Mutating a minibinder against glutaredoxin 2

Target, glutaredoxin 2 from Ectothiorhodospiraceae: MPDSGGTGCQQVPRLTLYFREGCGLCEQMHAELSVLESRYTFALERIDIDEDPRLVARFNAKVPVLAVDGEILCCHYLDTSALIDELTRHD

Starting binder: MRDLMTRLIEEESPEEARRLVRLLRNAFARGGEEELRRFLREGIRRGERERLKRLNNALMLYGGEDPVVRRMSEIIMEALDEAMAQ

This is the structural model for those sequences.
Amino acid sequence: MPDSGGTGCQQVPRLTLYFREGCGLCEQMHAELSVLESRYTFALERIDIDEDPRLVARFNAKVPVLAVDGEILCCHYLDTSALIDELTRHD
Amino acid sequence: MRDLMTRLIEEESPEEARRLVRLLRNAFARGGEEELRRFLREGIRRGERERLKRLNNALMLYGGEDPVVRRMSEIIMEALDEAMAQ
């Protein structure tokens, strides 16, 4: 019958991984995020910066860049503890 | 610079982190490259690679549009890559 109302309005955290093809650090961060998907609920979007000159201008030296709900969390190396804190902060 | 780097690694306030990055950037620009390299060698020797990654993240997060900060990050990444290649 009814969906329990108390928890259905929350957002799934949205992670955005800005990356570039041929980038070893980008592949590593993506792999680490894939491991976390088995333990945490989030949506992951990957954006190839080379498809947008504005993203290249902003992120060329920074990839991989991970943002959570539009706010940049870390670049180059995944900060796993900071990410987990973000994923659990409002839960 | 050593003190500033240590403080930046541990800083949780975005405003204070931005201030520390600016101070570090200015110190580096005045000839702090060898001090940075020494800090990195010490950190790698002590097995503190995770702390060096946090330093890099803070620098790039709060000052990564500045070419001087990017150079600092390149030095950090180079040291980390060399340590991981053995």

Every structure and every effect on binding described here comes from computation, not experiment.

1. What is the impact of K53Y+R54K+N56T+M77F on binding strength? Result: Predicted strength drops sharply. In the starting binder, K53 and M77 rest against target Y77, M77 also meets target H76, N56 hydrogen-bonds to that histidine, and R54 forms a salt bridge with target D79. The variant cannot be placed reliably, so its new contacts are unknown.

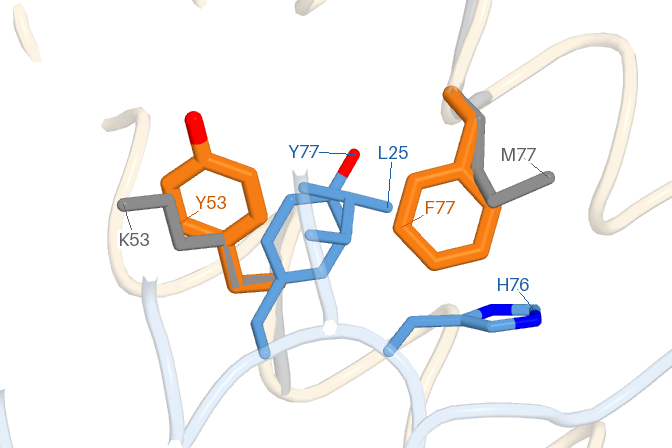
M77F and K53Y overlaid on the earlier pose, with old side chains gray, new ones orange, and target L25, H76 and Y77 blue. Here and below, any dashes link polar atoms that lie close in one sampled model; a bond that most other predictions lack is treated as absent in the text.

2. Suppose N56S+M77L were introduced: what would happen to binding? Result: It would probably weaken greatly. No dependable binding mode emerges. Serine may be too short to keep the hydrogen bond to target H76, and branched leucine may fit target H76 and Y77 less well than flexible methionine.

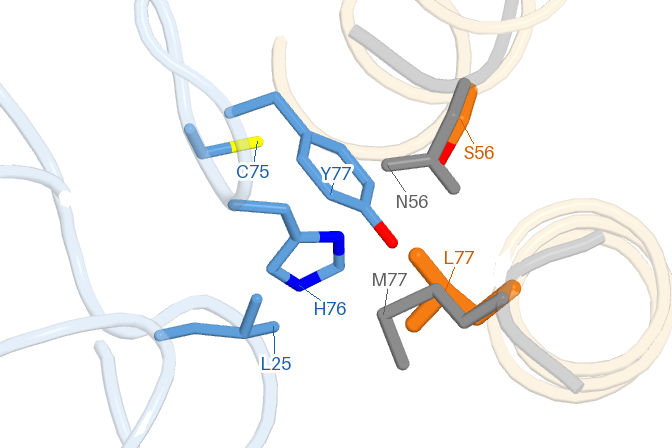
M77L and N56S beside target L25, C75, H76 and Y77.

3. Is K53R+N56H an upgrade over the running best? Result: No, it is a large predicted downgrade. Both helix 4 side chains grow bulkier, which might crowd target Y77 and H76, but the variant's position is too uncertain to tell.

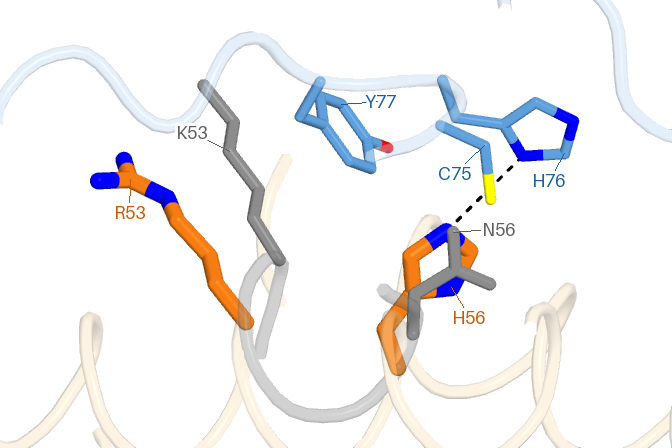
N56H and K53R near target C75, H76 and Y77.

4. Does L61I+R70Y bring stronger binding than the running best? Result: Yes, much stronger binding is predicted, and both mutations carry forward. On helix 4, L61 sits against target I72, whereas I61 lightly brushes target strand residues I72, L73 and C74. On helix 5, Y70 keeps arginine's contact with target A61 and adds target K62. A neutral ring plausibly suits that lysine better than another positive charge, though the two mutations' contributions cannot be separated.

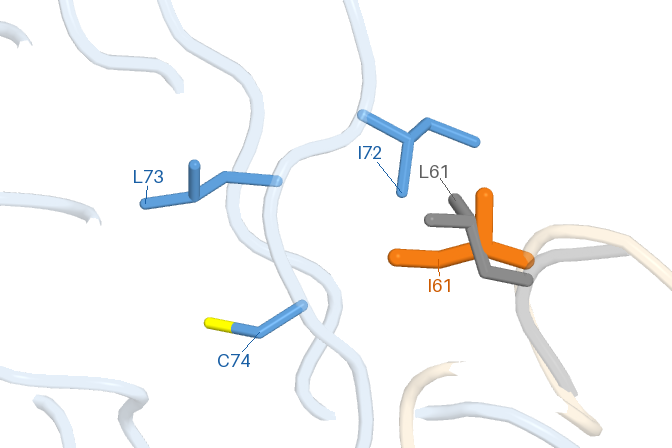
L61I with target I72, L73 and C74.

5. How does Y70W+M77I affect binding strength? Result: Computed strength falls steeply. Binder W70 retains target A61 but loses target K62, and the salt bridge from binder R54 to target D79 disappears. Binder I77 adds target L25 to its contacts with H76 and Y77, apparently too little to compensate.

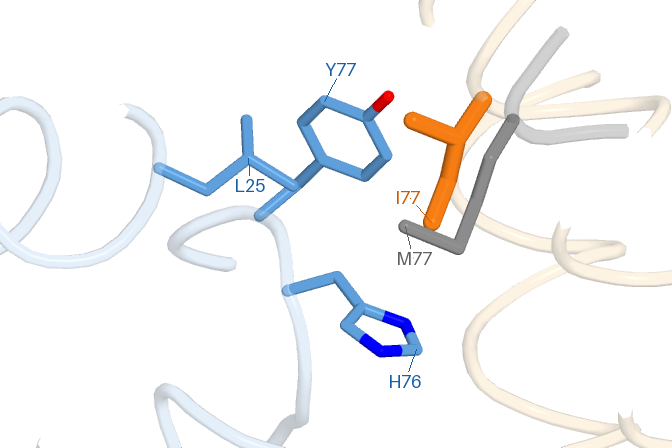
M77I with target L25, H76 and Y77.

6. What would happen if K53S+R54Y+M60Q+E65V were introduced? Result: Binding is expected to weaken greatly, and the complex becomes uncertain. Binder M60 normally lies against target C75 and H76 and makes a backbone hydrogen bond to target K62; glutamine may be too polar there. The side chains meeting target Y77 and D79 from positions 53 and 54 also change, as does loop residue E65, which skims target A57 and R58.

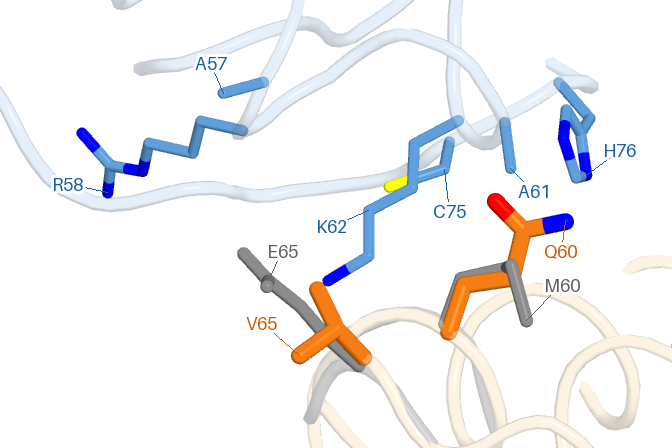
M60Q and E65V overlaid on the earlier pose, near target A57, R58, K62, C75 and H76.

7. Is S13N+R49L+I61L+Y70R an upgrade for binding? Result: No, it is modelled as a major downgrade. Binder positions 13 and 49 have no lasting target contact before or after. Restored L61 leans on target I72, while R70 only grazes target A61 and loses K62. That loss may outweigh a gained contact between binder M84 and target Y77.

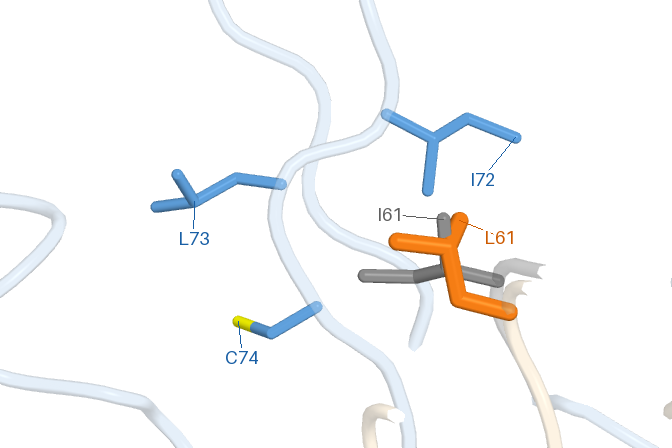
I61L beside target I72, L73 and C74.

8. Does M60I+I61M+M77V+L80K strengthen binding? Result: No, predicted binding is far weaker, with no trustworthy placement. The beta-branched replacements for binder M60 and M77 may lack the reach to cover target C75, H76 and Y77. Lysine also puts a charge where binder L80 meets the ring of target Y77.

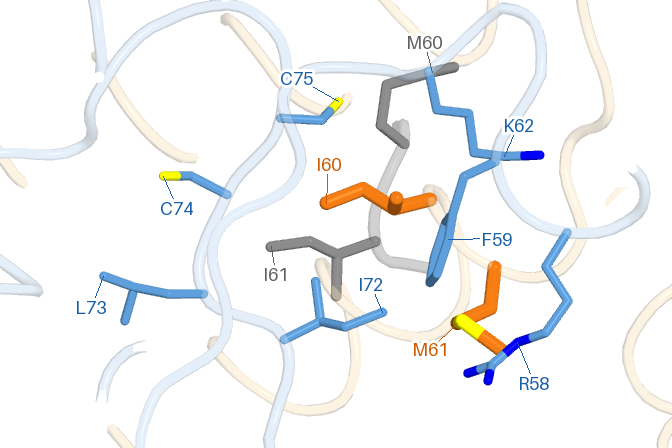
M60I and I61M near target K62, I72, L73, C74 and C75.

9. What is the impact of F28V+R49M+V68I+D81S on binding strength? Result: Predicted strength increases, and all four mutations join the running best. These sites in binder helices 2, 4 and 5 make no persistent target contact in either form, so contacts do not explain the gain.

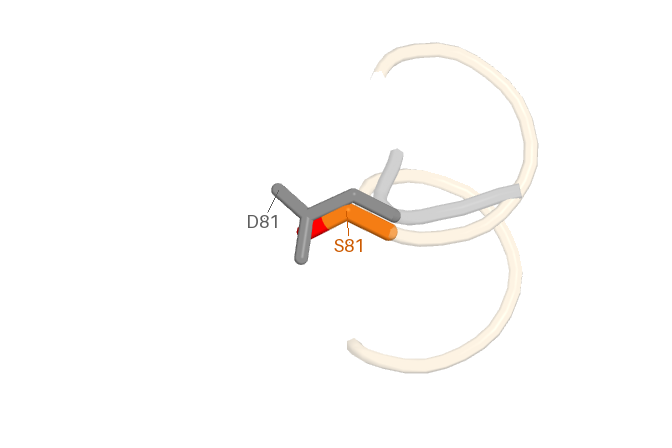
D81S, with no target residue close enough to draw.

10. Suppose the binder carried N56V+N57Y+M60N+L80F: how would it fare? Result: Binding is expected to weaken severely, and no reliable pose is found. Valine cannot make the side-chain hydrogen bond to target H76. Binder N57 nestles against target C74 and hydrogen-bonds to the backbone of target C75, a fit tyrosine may be too large for. The hydrophobic contacts of binder M60 and L80 may suffer too.

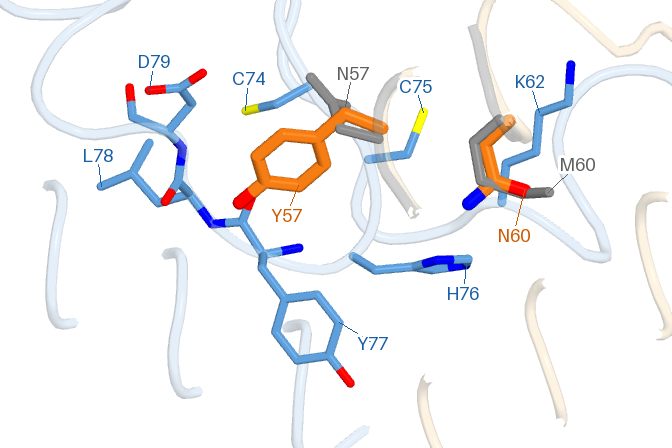
N57Y and M60N overlaid on the earlier pose, near target K62, C74, C75 and H76.

11. Is R54I+I61K+Y70L+M84G an upgrade over the running best? Result: No, it is a steep computed downgrade. Binder positions 54, 61 and 84 lose their light contacts with target D79, the I72–C74 strand and Y77, respectively, and L70 merely brushes target A61. Binder N56 gains contact with target Y77, while M60 trades its backbone hydrogen bond to target K62 for packing.

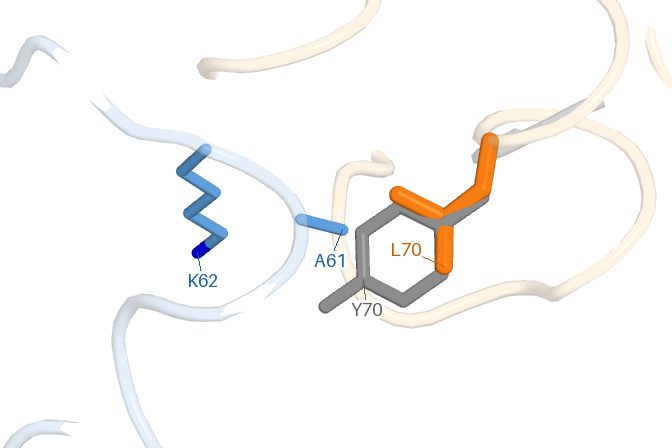
Y70L with target A61 and K62.

12. Does I61L+Y70R bring about stronger binding? Result: No, modelled binding weakens greatly. Binder L61 and R70 only graze target I72 and A61, respectively, although binder R54 gains a hydrogen bond to target S81. This reversal supports the value of I61 and Y70 as a pair, without showing which matters more.

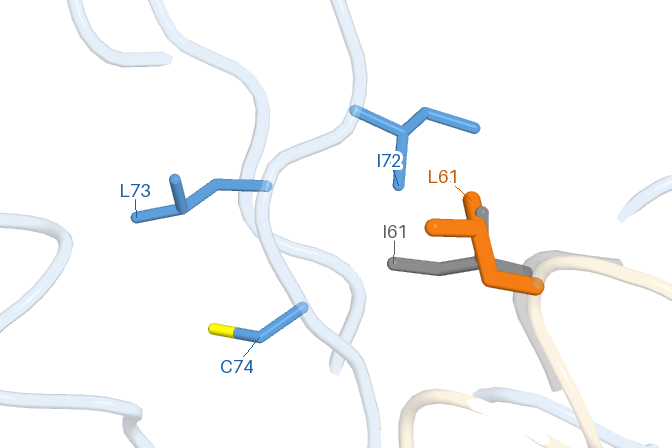
I61L near target I72, L73 and C74.

13. What does N57W+M60S+Y70E+M84F do to binding strength? Result: Predicted strength plunges, and the binder's placement is unresolved. Tryptophan may crowd target C74 and C75, serine lacks methionine's hydrophobic bulk, and glutamate removes the ring beside target A61 and K62. Binder M84 has only a faint contact with target Y77 to lose.

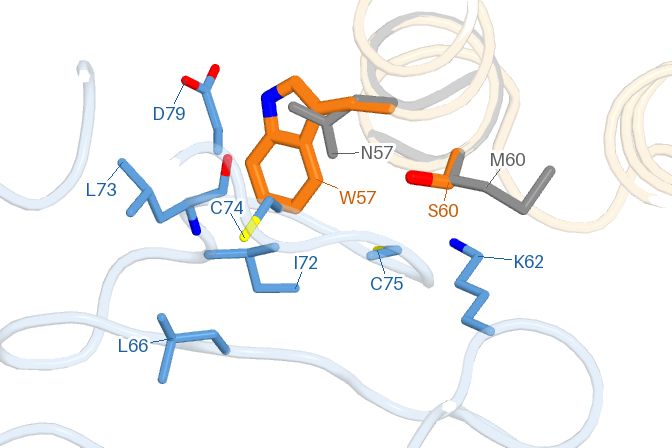
N57W and M60S overlaid on the earlier pose, near target K62, I72, C74 and C75.

14. Suppose R54G+S73Q were introduced: what would happen? Result: Binding is predicted to weaken greatly, with no settled pose. Binder R54 and S73 only skim target D79 and H76, respectively, so those contacts explain little. Glycine might loosen helix 4, or glutamine might crowd the histidine.

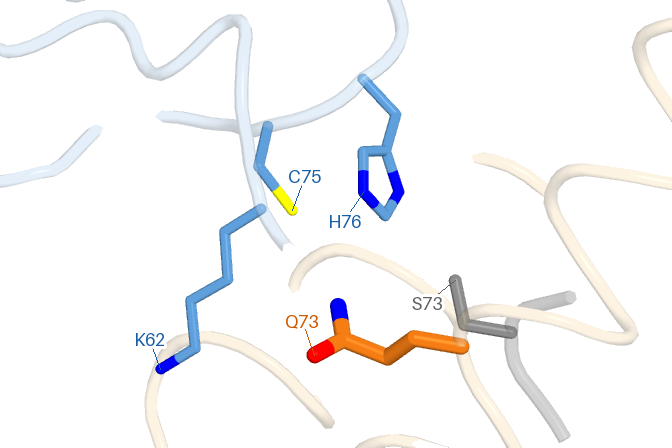
S73Q with target K62, C75 and H76.

15. Is I61M+G64W+Y70H+M84F an upgrade for binding? Result: No, it is a predicted downgrade. Where the binder's loop glycine just grazes target K62, W64 spreads over target F59, K62, V65, I72 and C75, and M61 settles against target I72 and C74. However, H70 keeps only target K62, and F84 leaves target Y77. Binder N56 gains that tyrosine and S73 hydrogen-bonds to target H76, but N57 and M60 lose their hydrogen bonds to target C75 and K62. The added packing seems not to repay these losses.

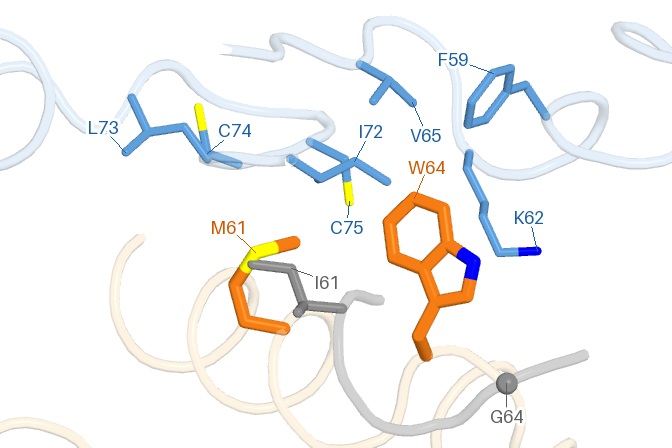
G64W and I61M among target F59, K62, V65, I72, C74 and C75.

16. Does R54E+L80P give stronger binding than the running best? Result: No, computed binding is far weaker, and the pose is uncertain. Glutamate may repel target D79, while proline probably distorts helix 5 where binder L80 meets target Y77.

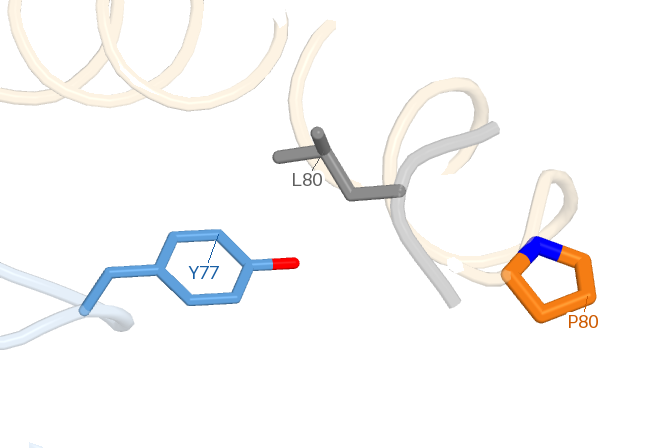
L80P overlaid on the earlier pose, beside target Y77.

17. What is the impact of E65D+Y70R+M77V+L80H on binding strength? Result: Predicted strength decreases sharply. Binder R70 keeps target A61 but loses K62, and V77 keeps target Y77 but loses H76, both plausible costs. Binder D65 brushes target K62 instead of A57 and R58. Binder H80 still meets target Y77, now joined by N56.

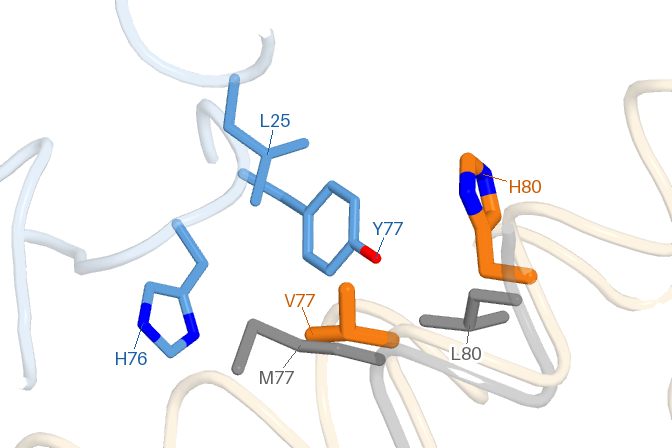
M77V and L80H with target L25, H76 and Y77.

The best design comes from trial 9 and carries F28V+R49M+L61I+V68I+R70Y+D81S. It has a confidently modelled interface and is predicted to bind far better than the starting binder.

Final binder: MRDLMTRLIEEESPEEARRLVRLLRNAVARGGEEELRRFLREGIRRGEMERLKRLNNALMIYGGEDPIVYRMSEIIMEALSEAMAQ

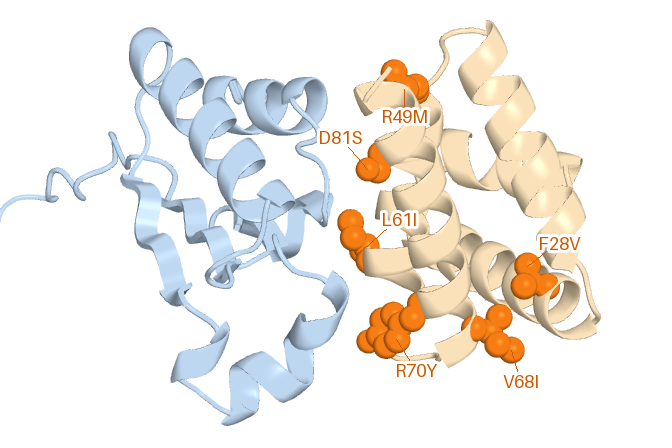
The final complex, with the target pale blue, the binder pale orange, and side chains that differ from the start as orange spheres.

The predictions favor a binder whose helices 4 and 5 cover target C74 to Y77. That means compact hydrogen-bonding side chains at binder N56 and N57, for target H76 and the C75 backbone, and flexible hydrophobic ones at binder M60 and M77, around target H76. Binder K53, M77 and L80 supply aliphatic surface for target Y77. The largest predicted gain comes from pairing beta-branched I61 beside the target strand with aromatic Y70 against target A61 and K62.

The predictions disfavor variants that resize the two asparagines, shorten or branch the two methionines, replace Y70, add bulk at the expense of backbone hydrogen bonds, or put glycine or proline into the contacting helices. Because every trial combines mutations, these preferences at single positions remain inferences.